Sequence changes in a 64-residue minibinder against a bacterial DUF4411 family protein

The target is a bacterial protein of the DUF4411 family, DUF being the label for a domain of unknown function. All structures and binding outcomes here are computer estimates derived from predicted interfaces; nothing has been measured in the laboratory.

Target sequence: MRRQVQPLFVLDTNVFIGAHNGYYGPDFCPAFWACILQFFHARRLISIDRVFTEIEKPVDLIQWAQDTPNGFFASSGDQPVVTVYSTIMNWVQNNSQFKPEAKSEFATVADGWLIAYAQAHNAVVVTHELFRPNATNRVLIPNICRQFNVPYLNTFEMLRQLGVRFVLDPTP

Starting design: QILTYDEQLDLFQEMVAKFMKEFASSSSNSKKFQKFLNKSDSFLEKNPGKDVDLEEFKKAMFNQ

Modelled complex:
């Protein structure tokens, strides 16, 4: 008997920043922020500790991130994740397409850990970055995801797959 | 100086970034990087979640 497998989504930093500053501002779309936590509790989405450390502004977004339940920003340090991270970094270092500065930048941000977490947990990376096959100045999440056969999509595609519908409140 | 496991991972990440900034892709640098990654993975796997002396960490990563 075959069970339907629902993917786990792993959110990059710009999912939070882009939503806060543009698409789903908490002032007009508090439902998005509640939705994130609801689906975390349903085991459908997560983020990682290194993404948490990248959220440096604004203050209310930092506070929201600090107030998330334990485990929402999961440890990226378990051994299977570290092993995949090392494999990704080895491939990036040996790829002459990217400039050394681009490689070093990639090694300083959460992106590599995020992709490693997703591969180790058979999950889907959530990012608004676009695939650019000829990129030289930046190591992009979609470029690495494709190389390592890690699925990725953006916030809007994630919400559609989760069956989310935002509606106006009924009139008082 | 004692390093928590999270500090070990941070230092590992810093070492990766430094290598990538300083060394271009080449056959020689590929071997050096692979050796570094293998040693780092082994050390981190052996000491999961444990605090470690900074000098012991340095010896494992650079000496051998």
């Amino acid at each position: 008997m075959r069970r339907q497998v629902q993917p786990l989504f792993v959110l990059d930093t710009n999912v939070f920043i882009g939503a806060h500053n543009g698409y789903y501002g908490p002032d007009f779309c508090p439902a998005f922020w509640a939705c994130i936590l609801q689906f975390f509790h349903a085991r459908r989405l997560i983020s990682i500790d290194r993404v948490f450390t990248e959220i440096e502004k604004p203050v209310d977004l930092i506070q929201w991130a600090q107030d998330t339940p334990n485990g929402f920003f999961a440890s990226s340090g378990d051994q299977p994740v570290v092993t995949v991270y090392s494999t990704i970094m080895n491939w990036v270092q040996n790829n002459s397409q990217f400039k050394p500065e681009a490689k070093s930048e990639f090694a300083t941000v959460a992106d590599g850990w995020l992709i490693a977490y997703a591969q180790a947990h058979n999950a889907v990376v959530v990012t608004h970055e676009l695939f650019r096959p000829n990129a030289t100045n930046r190591v992009l999440i979609p470029n690495i995801c494709r190389q390592f056969n890690v699925p990725y999509l953006n916030t809007f595609e994630m919400l559609r797959q989760l069956g989310v519908r935002f509606v106006l409140d009924p009139t008082p | 100086q004692i390093l928590t496991y999270d500090e070990q991972l941070d230092l590992f990440q810093e070492m990766v970034a430094k290598f990538m900034k300083e060394f271009a892709s080449s056959s020689s640098n590929s071997k050096k990087f692979q050796k570094f990654l293998n040693k780092s993975d082994s050390f981190l796997e052996k000491n999961p979640g444990k605090d470690v002396d900074l000098e012991e960490f340095k010896k494992a990563m650079f000496n051998q």

The starting design sets its first two helices, and the loop joining them, against a largely helical face of the target. On helix 1, the binder's F12 packs on the target's Y85 and W113, V16 on M89, and M20 on a patch running from M89 to S104. D10 forms a salt bridge with the target's R50, and Q13 hydrogen-bonds to R50, W113 and nearby backbone. On helix 2, F33 and L37 cover M89, N90, Q93 and S86. The third helix makes no contact in the model. Each design below carries several edits to the running best, which at first is this starting design.

1. The first design makes three edits on helix 2: F to A at position 33, L to F at position 37 and E to A at position 45. In the starting design F33 packs on the target's M89, N90 and Q93, L37 packs on S86 and N90, and E45 packs on Q79 while its backbone hydrogen-bonds there. Computed binding goes down sharply, so the starting design remains the running best. A33 only grazes N90, Q93 and N94, while F37 adds M89 to its contacts and A45 keeps those of E45. The likeliest reason is the lost aromatic ring at position 33, since alanine is too small to cover the same surface.

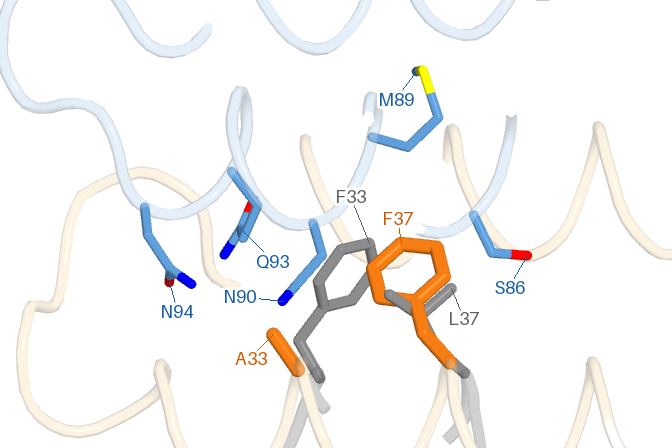
Close-up of F33A and L37F beside the target's S86, M89, N90, Q93 and N94, with old side chains in gray, new ones in orange and target residues in blue. Each close-up shows one of several predicted models, with close polar atoms joined by dashes; a bond that most other predictions lack is treated as absent in the text.

2. The next design changes M to F at position 20, A to P at position 24 and D to V at position 41. M20, on helix 1, packs on M89, V92, Q93, K103 and S104; A24, in the loop, makes only slight contact with Q93; D41, on helix 2, hydrogen-bonds to S86. Predicted binding is improved, and all three edits are carried into a new running best. F20 keeps every contact of M20 and reaches A107 as well, P24 sits much as A24 did, and V41 trades its hydrogen bond for light contact with Q79, V82, T83 and S86. The broader nonpolar contact of F20 may help, but the three edits are not separated.

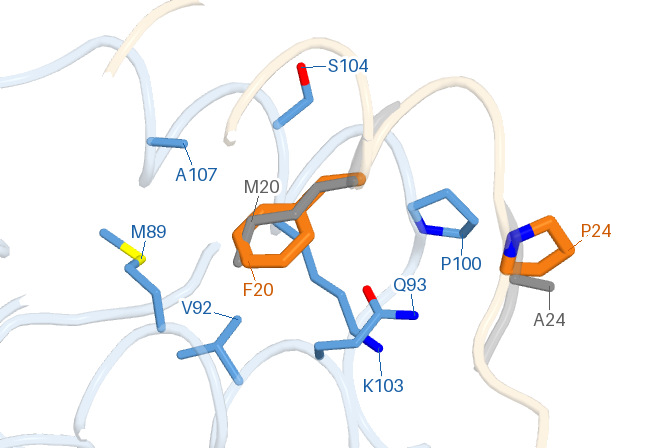
Close-up of M20F and A24P with the target's M89, V92, Q93, P100, K103, S104 and A107.

3. This design edits helix 1 alone: Y to Q at position 5, V to W at position 16 and A to S at position 17. Y5 packs on G77 and its side chain hydrogen-bonds to the backbone there; V16 packs on M89 and A107; A17 packs on A107 while its backbone hydrogen-bonds to S104. Predicted affinity is much lower, and the running best stands. The model gives no reliable placement for this variant, so its new contacts cannot be read. Tryptophan is far larger than valine, and a plausible reason is that position 16 has no room for it.

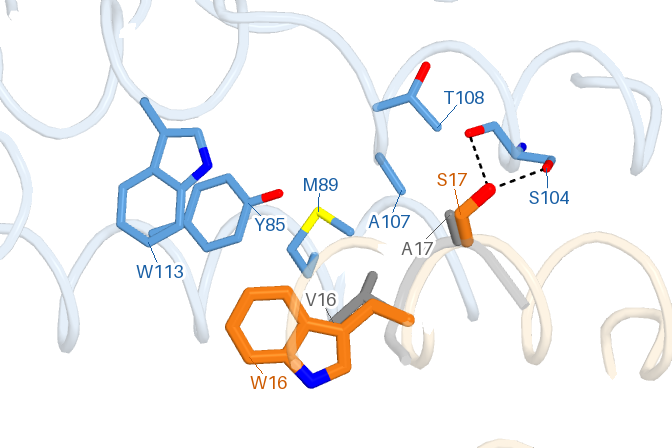
Close-up of V16W and A17S with the target's Y85, M89, S104, A107, T108 and W113.

4. Here the edits are S to N at position 25, K to R at position 39 and S to A at position 40. S25, in the loop, hydrogen-bonds through its side chain to the backbone of Q93; K39 and S40, on helix 2, have no lasting contact with the target. Predicted binding is essentially unchanged, and the running best is kept. N25 now hydrogen-bonds to the backbone of N94 and packs on that residue, while R39 and A40 still touch nothing steadily. Asparagine probably serves as well as serine here because it too is a small polar side chain.

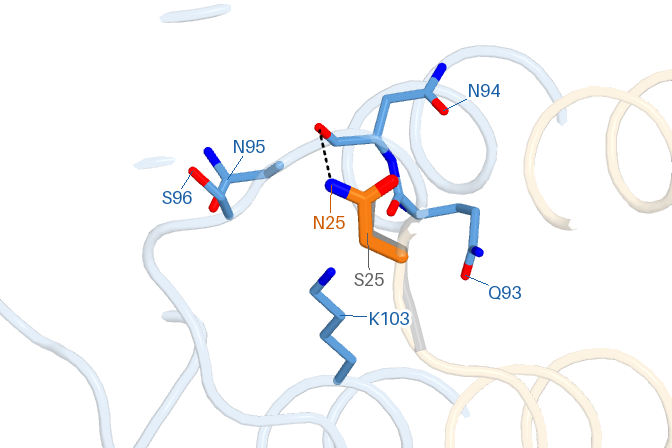
Close-up of S25N with the target's Q93, N94, N95, S96 and K103.

5. This design takes Q to R at position 13, S to Q at position 25 and L to E at position 37. Q13 hydrogen-bonds to R50, W113 and the backbone of A107 and T108, and packs on A107 and W113; S25 bonds to the backbone of Q93; L37 packs on S86 and N90. Computed binding falls by a large margin, leaving the running best in place. No trustworthy pose is available to show what replaces those contacts. One likely problem is charge, as R13 would bring a second positive group to the target's R50.

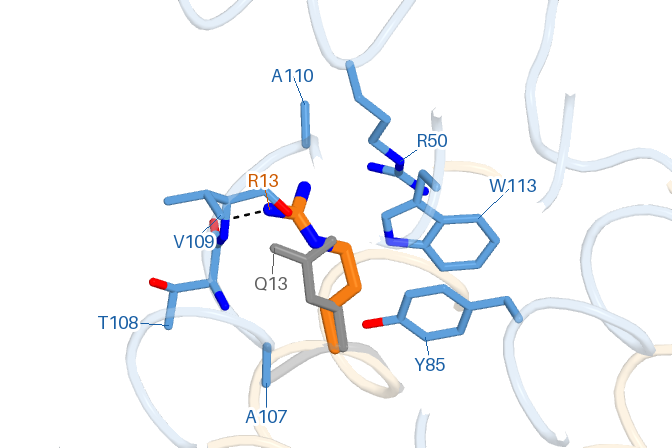
Close-up of Q13R with the target's R50, Y85, A107, T108, V109, A110 and W113.

6. The edits are A to L at position 17, F to Y at position 20 and L to N at position 37. A17 packs on A107 and its backbone bonds to S104, F20 covers the patch from M89 to A107, and L37 packs on S86 and N90. Predicted binding is heavily reduced; the running best does not change. L17 packs on S104, A107 and T108 but loses the backbone hydrogen bond. Y20 gains a hydrogen bond to the backbone of M89 and keeps most of its packing, and N37 bonds to S86 but leaves N90. F12 also loses W113. The bulk of leucine at position 17 may push the helix out of its best fit.

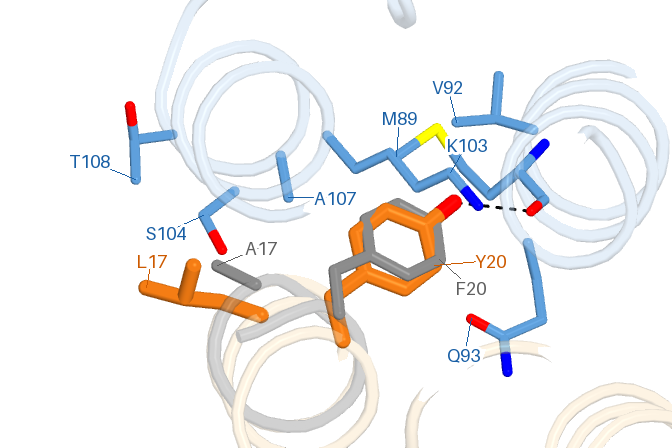
Close-up of A17L and F20Y with the target's M89, V92, Q93, K103, S104, A107 and T108.

7. Three helix 1 edits come together: D to E at position 6, A to S at position 17 and F to Q at position 19. D6 has no steady contact, A17 packs on A107 with its backbone bonded to S104, and F19 packs on Q93. Computed binding goes down, clearly though not drastically, and the running best holds. S17 keeps the old contacts and adds side-chain hydrogen bonds to S104, whereas Q19 loses touch with the target and L37 no longer packs on S86. E6 now sits near the target's D49, and repulsion between these two negative charges may contribute.

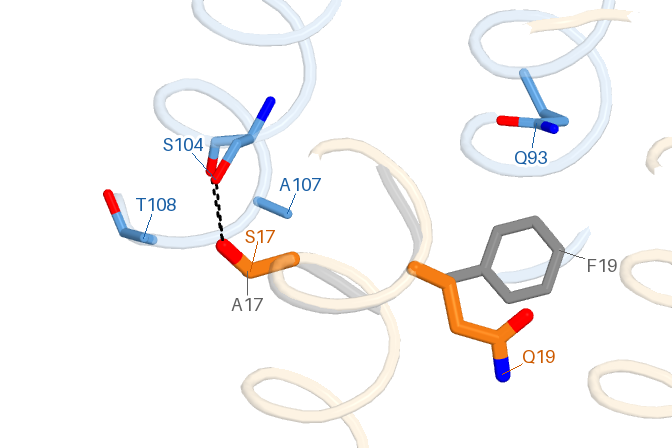
Close-up of A17S and F19Q with the target's Q93, S104, A107 and T108.

8. This design changes F to N at position 12, P to F at position 24 and S to D at position 25. F12 packs on the aromatic pair Y85 and W113, P24 lightly touches Q93, and S25 hydrogen-bonds to the backbone of Q93. Predicted affinity drops a long way, so the running best is retained. The variant's own pose is too uncertain to list contacts. Asparagine is small and polar, and probably cannot replace a phenylalanine ring against two aromatic residues.

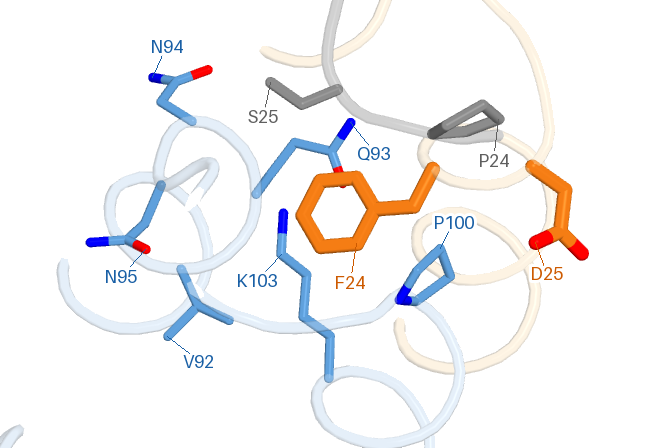
Close-up of P24F and S25D, laid onto the earlier design's pose, with the target's V92, Q93, N94, N95, P100 and K103.

9. The edits are D to P at position 10, Q to S at position 13 and P to R at position 24. D10 holds the salt bridge to R50, Q13 bonds to R50, W113 and the backbone of A107 and T108, and P24 brushes Q93. Predicted binding is greatly reduced, and the running best stays. P10 makes only slight contact with R50; S13 keeps its bonds to R50 and W113 but loses those to the backbone; R24 packs on P100. Proline carries no charge to pair with R50, which is a likely part of the loss.

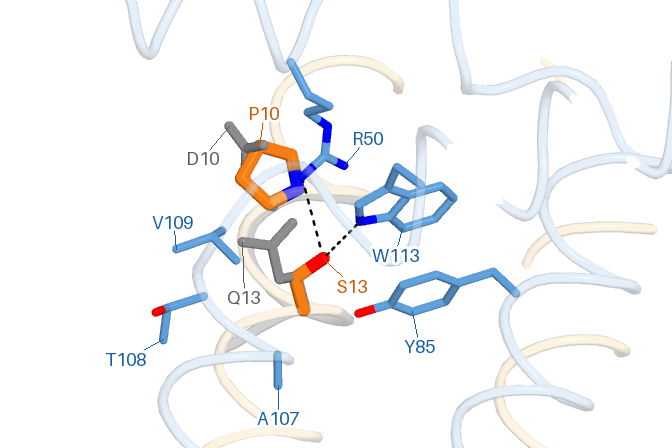
Close-up of D10P and Q13S with the target's R50, Y85, A107, T108, V109 and W113.

10. Now F becomes M at position 19, K becomes A at position 21 and F becomes D at position 33. F19 packs on Q93, K21 skims P100 and S104, and F33 packs on M89, N90 and Q93. Computed binding goes down steeply, with no change to the running best. D33 is left with a hydrogen bond to Q93, and M19 and A21 make only slight contact. Elsewhere, A17 loses its backbone bond to S104 and F20 loses V92 and S104, while Q13 gains a bond to the backbone of V109. A charged aspartate is probably a poor substitute for an aromatic ring beside M89.

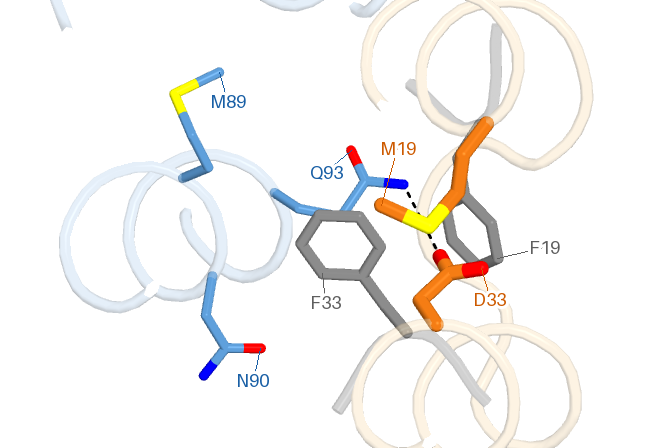
Close-up of F19M and F33D with the target's M89, N90 and Q93.

11. The edits here are D to N at position 10, L to P at position 37 and E to D at position 45. D10 makes the salt bridge with R50, L37 packs on S86 and N90, and E45 packs on Q79. Predicted affinity is far lower, and the running best carries on. Its contacts cannot be judged, because the predicted placement is unreliable. Proline tends to disrupt a helix, so P37 may disturb helix 2 as well as remove leucine's packing.

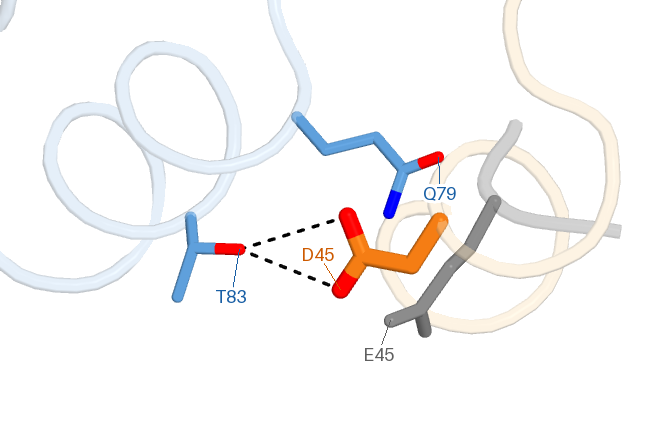
Close-up of E45D with the target's Q79 and T83.

12. This design swaps F for L at position 19, E for A at position 45 and M for L at position 61. F19 packs on Q93, E45 packs on Q79, and M61, on helix 3, has no steady contact. Predicted binding barely moves, and the running best is kept. L19 makes no lasting contact and L37 loses S86, but K21 now packs on S104, and A45 packs on Q79 with a backbone hydrogen bond. The charge of E45 seems dispensable in this setting, perhaps because alanine can still meet Q79.

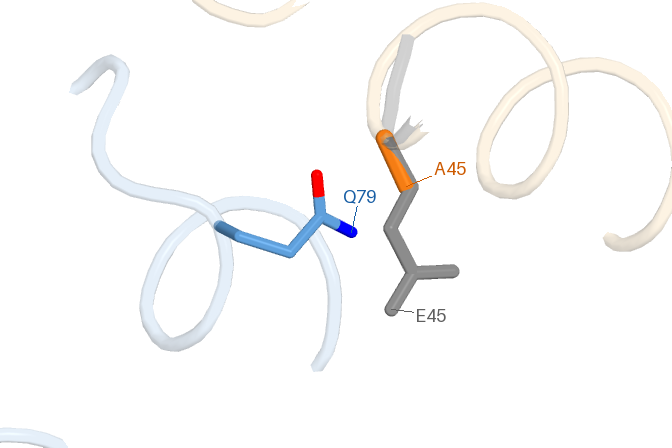
Close-up of E45A with the target's Q79.

13. The edits are K to Y at position 21, F to T at position 33 and Q to T at position 34. K21 lightly touches P100 and S104, F33 packs on M89, N90 and Q93, and Q34 grazes N90. Computed binding declines by a plain margin; the running best remains. T33 packs only on Q93, T34 gains a hydrogen bond to N90, and Y21 just meets S104. L37 picks up M89, but F19 loses Q93 and F20 loses V92 and S104. Threonine's smaller side chain likely leaves much of the surface under F33 uncovered.

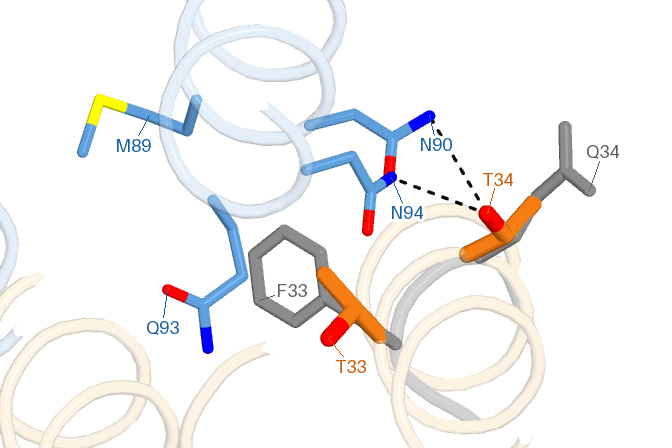
Close-up of F33T and Q34T with the target's M89, N90, Q93 and N94.

14. This time F goes to L at position 20, F to V at position 23 and Q to K at position 34. F20 packs across M89, V92, Q93, K103, S104 and A107; F23, in the loop, bonds through its backbone to Q93; Q34 slightly touches N90. Predicted binding is level with the running best, which is not replaced. L20 packs only on Q93 and K103, V23 loses the backbone bond, and K34 sits much as Q34 did, while K21 gains packing on S104. The contacts alone do not explain why so little is lost.

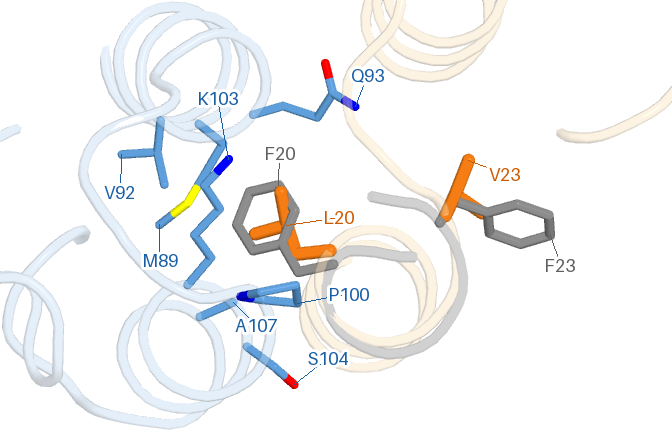
Close-up of F20L and F23V with the target's M89, V92, Q93, P100, K103, S104 and A107.

15. The edits are A to P at position 17, F to G at position 20 and E to D at position 45. A17 packs on A107 with its backbone bonded to S104, F20 covers its broad patch, and E45 packs on Q79. Predicted binding collapses relative to the running best, which stands. The binder shifts on the target: P17 packs on T108, G20 has only a backbone bond to S104, and D45 bonds to Q79. Y5 moves from G77 to Q79, L9 meets D78 and V82, and D10 loses its salt bridge with R50. Proline and glycine both tend to weaken helices, which may be why helix 1 no longer sits as before.

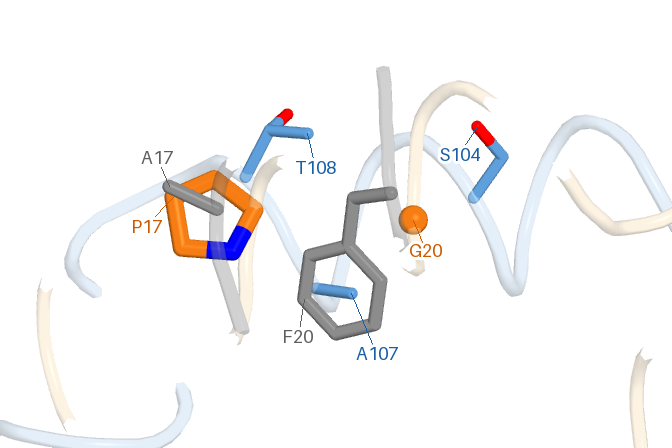
Close-up of A17P and F20G, with the old binder laid onto the new pose, and the target's S104, A107 and T108.

16. This design combines S to N at position 25, S to N at position 30 and Q to K at position 34. S25 hydrogen-bonds to the backbone of Q93, S30, on helix 2, bonds to N94, and Q34 lightly touches N90. Computed binding goes up, and the three edits join the running best. N25 bonds to the backbone of N94 and packs on it, N30 bonds to both Q93 and N94 and packs on N94, and K34 still makes only slight contact. S25N and Q34K each appeared earlier in designs that stayed level, so S30N is the likelier contributor, perhaps through its longer polar side chain, though it was never tested alone.

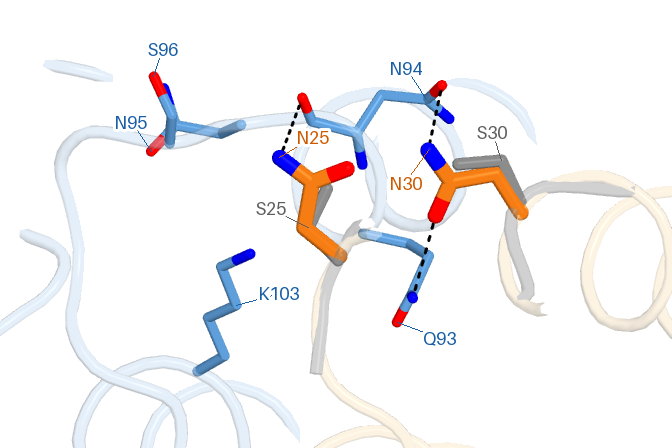
Close-up of S25N and S30N with the target's Q93, N94, N95, S96 and K103.

This last design is the overall best, with predicted binding far above that of the starting design. It carries M20F, A24P, S25N, S30N, Q34K and D41V.

Final design: QILTYDEQLDLFQEMVAKFFKEFPNSSSNNKKFKKFLNKSVSFLEKNPGKDVDLEEFKKAMFNQ

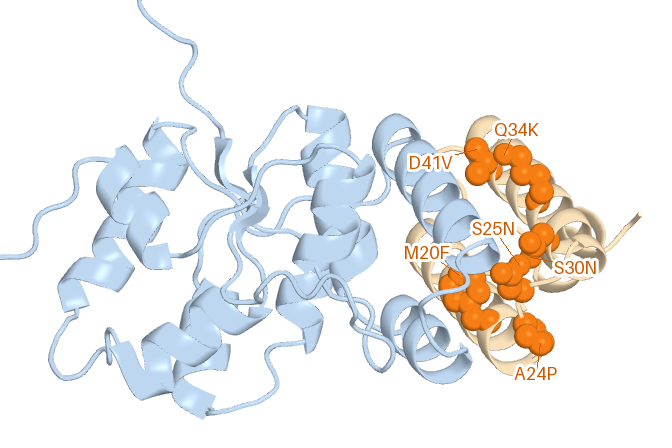
The whole final complex, with the target in pale blue, the binder in pale orange and the side chains that differ from the start as orange spheres.

What this target wants from a binder, as far as the predictions go, is a nonpolar core ringed by well-placed polar contacts. Position 33 has the steadiest evidence: phenylalanine is favored against M89, N90 and Q93, and every design with alanine, aspartate or threonine there scores lower. Leucine is favored at position 37, where phenylalanine, glutamate, asparagine and proline all appear in much weaker designs, always in company. Position 12 appears to want an aromatic ring for Y85 and W113, and position 16 a modest nonpolar side chain.

Position 17 favors small alanine; serine keeps the contacts, but leucine and proline come with large losses. At position 20 a nonpolar side chain is favored, with leucine holding level in one design and phenylalanine present in the best. Position 10 calls for a negative charge to meet R50, and position 13 for glutamine's neutral hydrogen bonding rather than another positive charge. Around Q93 and N94, asparagine suits positions 25 and 30. Position 19 is more tolerant, since leucine holds level there.

The predictions advise against proline within the helices, bulk at positions 16 and 17, charge at position 33, and extra negative charge near D49. Most of these edits were tested in groups, so each lesson beyond position 33 is best held as a lead to be tested singly.